Redesigning a nanobody against a putative Se/S carrier protein

The target was the putative Se/S carrier protein-like domain-containing protein from Bacillota.

Target sequence: MKYTVVFHTQSGAIKFDSKMQKMKIPCLLQPVPRKLSSSCGICVRLTYAEDVKALMEPEIERIYRDVSSNEYELMYENE

Starting nanobody, numbered sequentially: EVQLLESGGGEVQPGGSLRLSCAASGFTFSEAIMSWYRQAPGKQREWVSTIIFIGYTSYAESVKGRFTISRDNAKNTLYLQMSSLRAEDTAVYYCATTDGKDYGGGEDGVAYWGQGTLVTVKP

Predicted complex (target, then binder):
């Protein structure tokens, strides 16, 4: 499945992107799509076959599932 | 006012190299999310690369290992070093920034675009 992860800070996004690369999980750090709001303007797009809840961290603001190129479903959210 | 002025485009043979530049003004360049996008004839504009304020970079899979994004904060200039160019890299290349205030990401999140510079890789 494909997901878009948004973060509270750019530092959080970088840390997550680096972790995904070390775990060999396909991912790309990109600007957040305008349809999605975030605190820092940067997201990580990833492809993950298992339960994405296992990837939650305090730095993550929200995880969306990519329904289509311009449609997203909210899966998980931190405060 | 925000201005983004691309240069360095031109014609090149397959396997060749070009360096694109984008002169930026009207915003705090050193704190901006800066990106390159491209649009080939008959196709949608696609994301190429992003650099964020601390120098962390990311690339589209199609250009990884061939393109390098960089910036010079003293000159307010964004660069794209392109090497091992292929016919499918032929496109108008755009410099882009989000300016940060309205949340930004991807093509839908880009607040400002340059006018573009044409790169043609000959068959």
């Amino acid at each position: 499945m494909k997901y878009t992860v948004v973060f509270h800070t750019q530092s959080g996004a970088i840390k997550f992107d680096s972790k995904m690369q070390k775990m060999k999980i396909p991912c790309l750090l990109q600007p957040v799509p305008r349809k999605l709001s975030s605190s820092c303007g940067i997201c990580v797009r990833l492809t993950y076959a298992e339960d994405v809840k296992a990837l939650m961290e305090p730095e993550i603001e929200r995880i969306y599932r990519d329904v289509s190129s311009n449609e997203y479903e909210l899966m998980y959210e931190n405060e | 006012e925000v201005q983004l002025l691309e240069s360095g485009g031109g014609e090149v043979q397959p396997g060749g190299s070009l360096r694109l530049s984008c002169a930026a003004s009207g915003f705090t360049f050193s704190e901006a999310i800066m990106s390159w996008y491209r649009q080939a004839p008959g196709k949608q504009r696609e994301w190429v690369s992003t650099i964020i304020f601390i120098g962390y970079t990311s690339y589209a899979e199609s250009v990884k290992g061939r393109f390098t994004i960089s910036r010079d904060n003293a000159k307010n200039t964004l660069y794209l070093q392109m090497s091992s160019l292929r016919a499918e890299d032929t496109a108008v290349y755009y410099c882009a920034t989000t300016d940060g205030k309205d949340y930004g990401g991807g093509e839908d999140g880009v607040a400002y675009w340059g006018q573009g510079t044409l790169v043609t890789v000959k068959p």

None of these binders was made or tested, so every structure and outcome here is a prediction.

The first step was I33Q, in the binder's CDR1 loop, where isoleucine rested against the target's G41 and I42. We'd expect this variant to bind far more weakly than the starting design, which remained the baseline. No reliable bound arrangement emerged, perhaps because a polar amide was a poor substitute for hydrocarbon on this nonpolar patch.

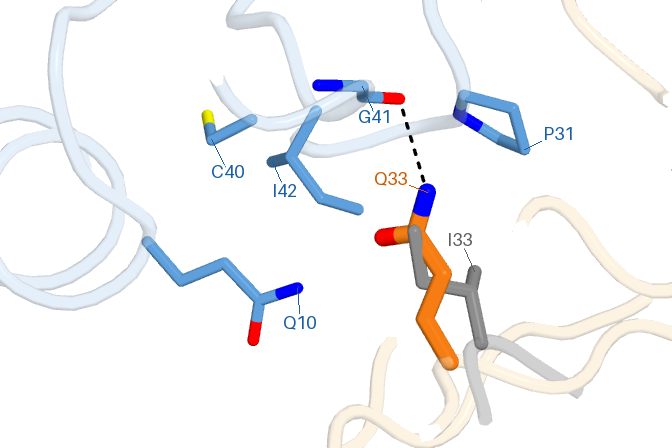
I33Q, with the old side chain in gray, the new one in orange, and target residues including G41 and I42 in blue. The close-ups each come from a single predicted structure, whose polar contacts are dashed; only those that persist from model to model count as bonds in the text.

The next step combined I33F, F53I and G106S. The binder's I33 sat on target G41 and I42, its F53 in CDR2 met target Q10, and its G106 in CDR3 had no lasting contact. Applied to the baseline, the trio was predicted to strongly disfavor binding and was dropped. The variant could not be placed with confidence. A ring at position 33 may have been too bulky, though that swap was never tried alone.

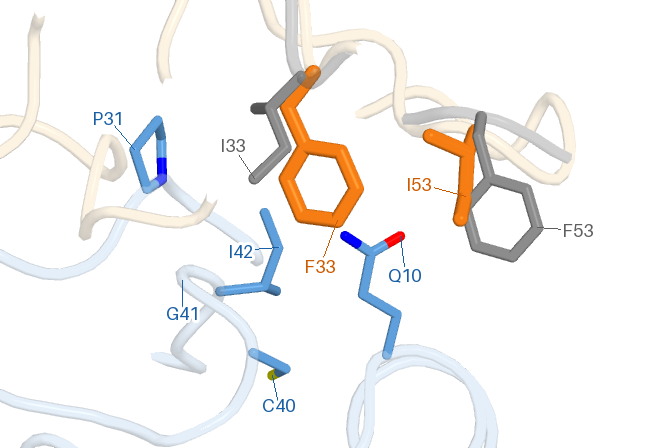
I33F and F53I laid onto the earlier pose, near target Q10, G41 and I42.

Then came F29V, G106S and V110P, at three binder positions with no consistent hold on the target. All told, the variant was predicted to bind about as before, and the baseline stood. The new serine grazed target R34 and K35, and the proline grazed R34, probably too lightly to matter.

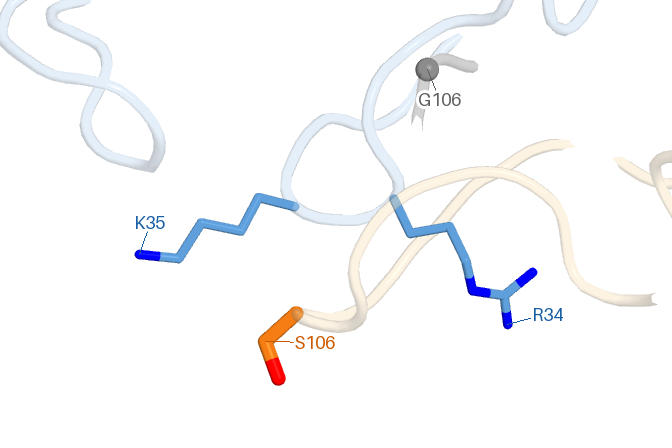
G106S near target R34 and K35, with the old binder laid onto the new pose.

S58W replaced a CDR2 serine that lay against the target's strand residue L29 and hydrogen-bonded to its backbone. In short, the prediction was much worse, and the swap was discarded. No convincing complex formed in the model. Tryptophan likely cost the hydrogen bond while crowding a space suited to a small side chain.

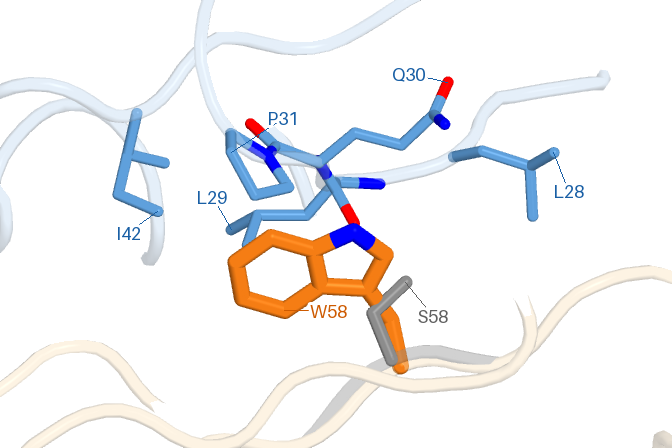
S58W laid onto the earlier pose, beside target L28 through P31 and I42.

F53I, I54T and V110M went in together. Of the old residues, only the phenylalanine had a steady partner, target Q10. With these swaps, the binder was expected to rank alongside the baseline, which was retained. The new isoleucine still met target Q10, the threonine brushed I14 and the methionine reached P31, while binder Y56 stopped packing against target D17. Small gains and losses may have cancelled.

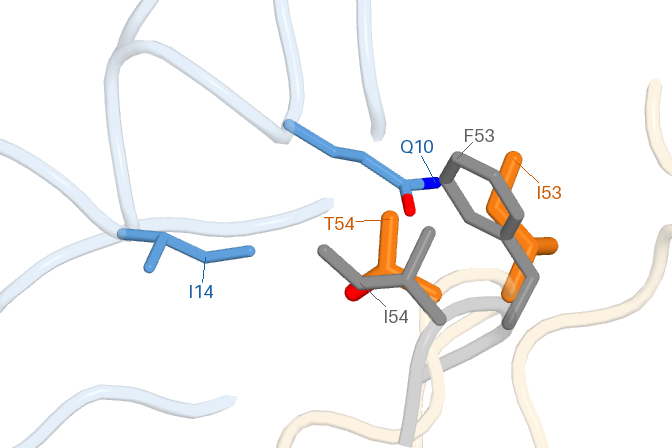
F53I and I54T beside target Q10 and I14.

V110P was then tried alone, replacing a CDR3 valine with no regular target contact. The predicted outcome was essentially no change in affinity, so valine stayed. Proline only skimmed target R34, suggesting that this position lay at the interface's margin.

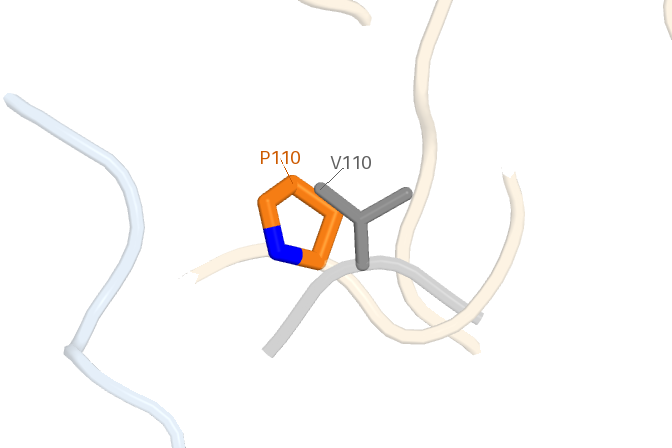
V110P, with no target residue close enough to draw.

The following step joined F53I, G106S and A111G. Binder F53 leaned on target Q10, binder G106 had no stable partner, and binder A111 just reached target R34. We'd expect far stronger binding from this variant, and it became the baseline. The new I53 nestled against Q10, S11 and I14 on a target helix and made a backbone hydrogen bond to Q10. The serine grazed target R34, while the glycine made no lasting contact. A compact, branched side chain may have let CDR2 settle closer to the helix. Yet F53I and G106S had both appeared earlier without a gain, and A111G was never tried alone, so the credit belonged to the combination.

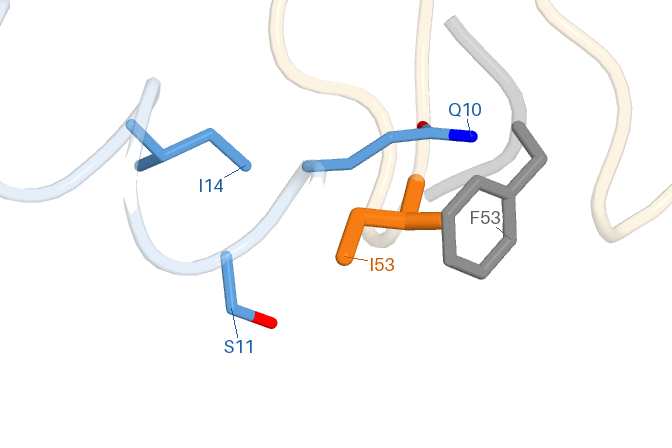
F53I beside target Q10, S11 and I14.

G100E put an acidic side chain on a CDR3 glycine that had no steady contact. Applied to the new baseline, it was roughly neutral for predicted binding and was not kept. The glutamate found no partner either, so its charge presumably stayed in water.

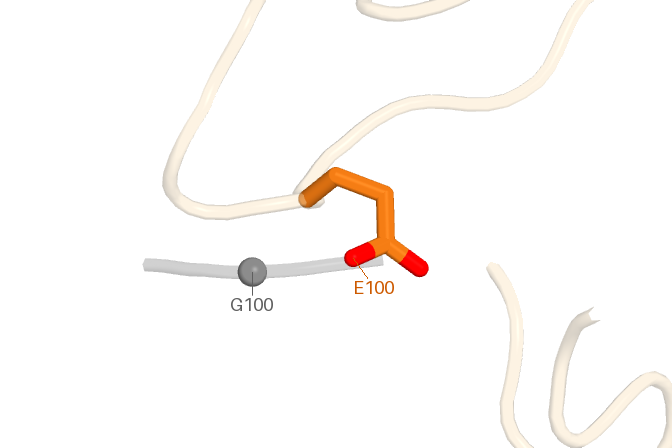
G100E, with no target residue within drawing range.

I33M changed the binder isoleucine lying on target G41 and I42. All told, this variant was predicted to bind more weakly, and isoleucine stayed. Methionine held on to target I42 and reached P31 but lost G41. Being nonpolar was apparently not enough, and the shorter, branched shape seemed to matter too.

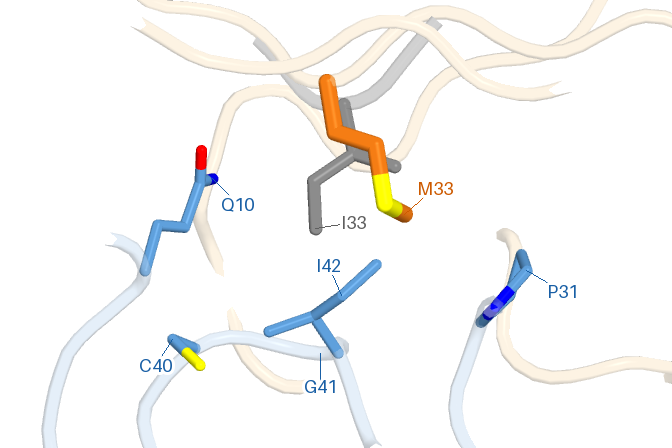
I33M among target residues including P31, G41 and I42.

Y56R, Y103Q and G105I came next. In CDR2, Y56 lay against target I14, D17 and L29 and hydrogen-bonded to D17 and S18. In CDR3, Y103 rested on target C40 and G41, and binder G105 brushed target R34 and L36. Summed up briefly, the prediction was far worse, leaving the baseline unchanged. Arginine formed a salt bridge with target D17 but lost the tyrosine's other contacts. Glutamine only grazed target S38 and S39, and the new isoleucine had no regular partner. Binder I33 also lost target G41, and binder I52 lost target Q10 and I42. A charge pair probably could not repay so much lost packing.

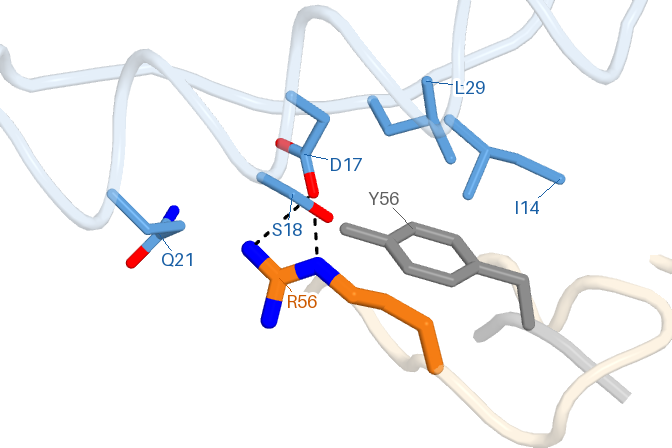
Y56R with target I14, D17, S18, Q21 and L29.

K101L replaced a CDR3 lysine that had no persistent contact. With it, the binder was predicted to rank alongside the baseline, and lysine was retained. Leucine did not engage the target either. Elsewhere, binder D108 gained a salt bridge to target R34 while binder Y103 lost its packing on target C40 and G41, possibly an even trade.

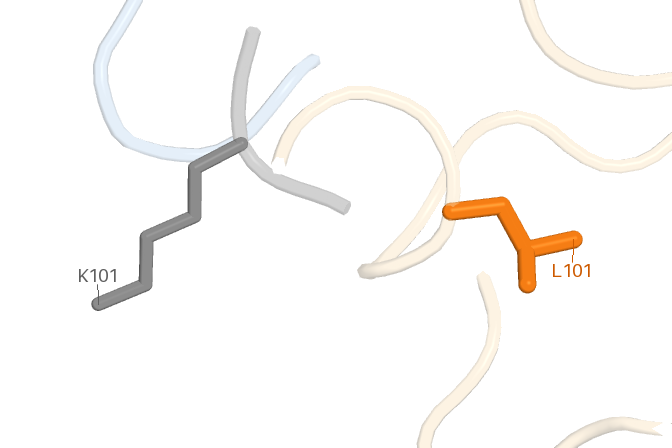
K101L, with the old binder laid onto the new pose and no target residue near enough to draw.

G55N changed a CDR2 glycine with no steady target contact. The predicted outcome was a gain of affinity, and this variant became the baseline. Asparagine made no lasting contact either, and binder Y103 lost its packing on target G41, so the contacts did not explain the gain. Asparagine tolerates some of the backbone angles glycine adopts in turns, and it may have steadied the loop.

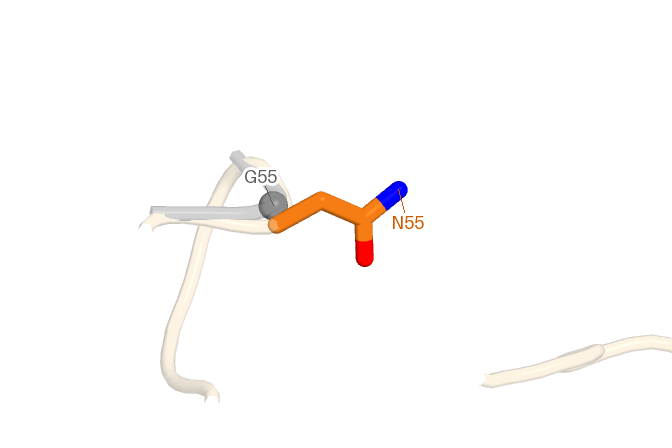
G55N, with no target residue close enough to show.

Y103L replaced a binder tyrosine that by now only skimmed target V32, R34, L36 and S37. We'd expect binding on par with the baseline's, and the swap was not carried forward. Leucine lost even those light contacts, suggesting they had contributed little.

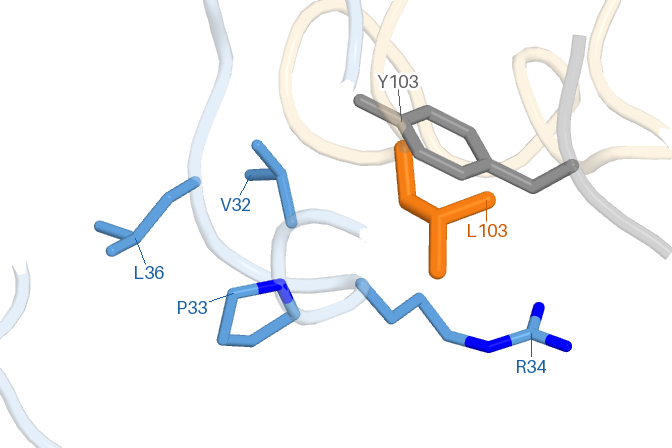
Y103L near target V32, P33, R34 and L36, with the old binder laid onto the new pose.

I53M altered the CDR2 residue that fitted against target Q10, S11 and I14 and made a backbone hydrogen bond to Q10. Applied to the baseline, it strongly disfavored binding in the model and was dropped. Methionine kept target S11 and I14 but lost Q10, hydrogen bond included. Binder T50 also came off target P31, and binder I54 off target I14. The longer side chain may have unseated the loop.

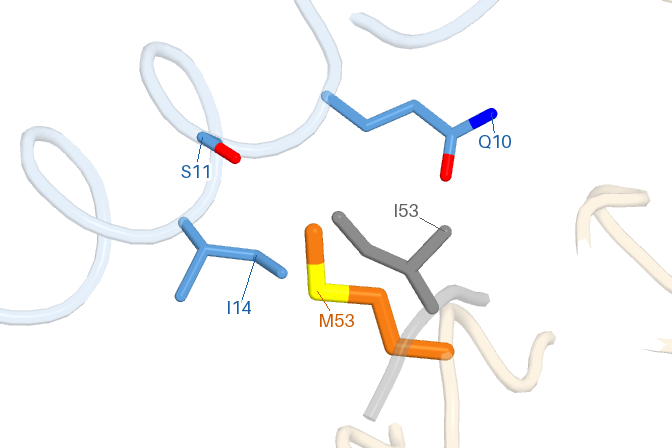
I53M beside target Q10, S11 and I14.

Another step combined I33L, S35F and Y56N. Binder I33 covered target G41 and I42, binder S35 lightly met target P31, and binder Y56 engaged target I14, D17, S18 and L29. All told, the variant was predicted to bind far more weakly and was set aside. It gave no trustworthy pose from which to read contacts. Crowding by phenylalanine, a changed shape at position 33 and loss of the tyrosine could each have contributed.

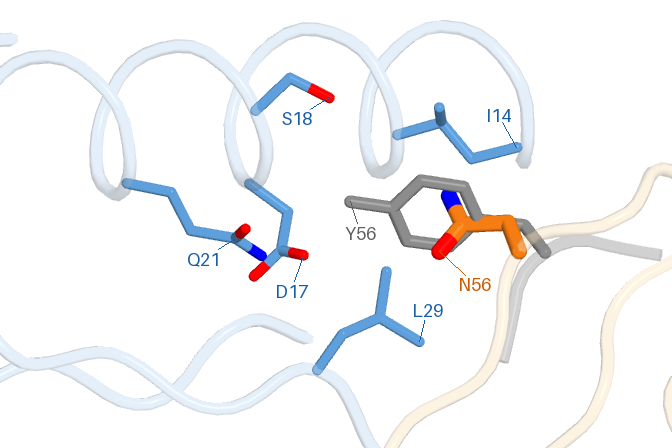
Y56N laid onto the earlier pose, near target I14, D17, S18 and L29.

Y56N was also tried with T98S and G100A. The tyrosine had its packing and hydrogen bonds around target I14, D17, S18 and L29, binder T98 had no stable contact, and binder G100 grazed target C40. In a word, the prediction was worse, so the baseline held. Asparagine kept only target I14, serine found no partner, and alanine settled against target C40, while binder I52 lost target L29. The small amide probably could not span the tyrosine's site, although the swap was not isolated.

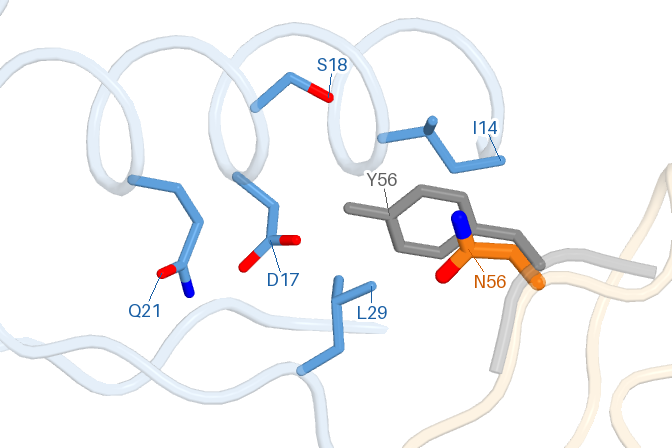
Y56N with target I14, D17, S18, Q21 and L29.

S30D, Y56L and T98P followed. Binder S30 and T98 had no consistent contacts, while Y56 bridged the target's I14, D17 and S18 in the helix and L29 in the strand. With these swaps, the binder was expected to rank far below the baseline, and none was kept. Its placement on the target was uncertain. Leucine's side chain cannot form hydrogen bonds, and proline may have distorted the base of CDR3, but the causes could not be separated.

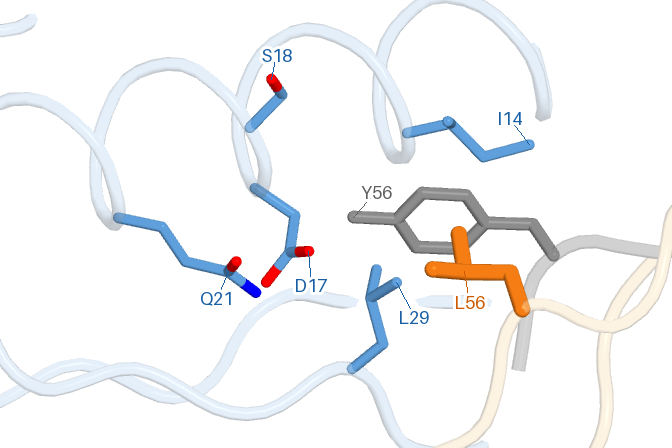
Y56L laid onto the earlier pose, near target I14, D17, S18 and L29.

The best design overall carried F53I, G55N, G106S and A111G. It was predicted to bind far better than the start, with moderate confidence in its modelled interface.

Final sequence: EVQLLESGGGEVQPGGSLRLSCAASGFTFSEAIMSWYRQAPGKQREWVSTIIIINYTSYAESVKGRFTISRDNAKNTLYLQMSSLRAEDTAVYYCATTDGKDYGGSEDGVGYWGQGTLVTVKP

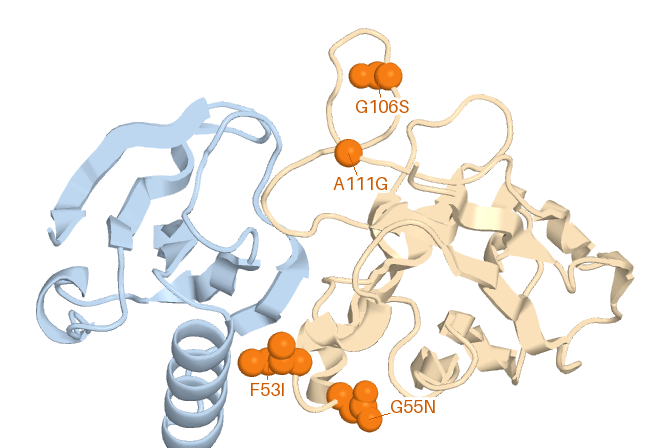
The final complex, with the target in pale blue, the binder in pale orange, and side chains that differ from the start as orange spheres.

The predictions favored an interface carried mainly by CDR2. The binder's I52, I53 and I54 laid branched, nonpolar side chains on the target helix around Q10, S11 and I14, and its E31 and I53 made backbone hydrogen bonds to target Q10. Binder Y56 supplied both a ring for packing and hydrogen bonds to target D17 and S18. Along the target's L28 to P31 strand sat the binder's W47, T50 and small, hydrogen-bonding S58, while its I33 covered target G41 and I42. Asparagine was favored over glycine at binder position 55 despite having no steady contact.

The predictions argued against glutamine or methionine at binder position 33, methionine at 53 and tryptophan at 58. Every variant lacking Y56 also fared worse, though each carried other swaps. Single swaps in CDR3 changed little. What the predictions favored most consistently was keeping isoleucine at 33 and, once it was seated on the helix, at 53, together with tyrosine at 56 and a small polar side chain at 58.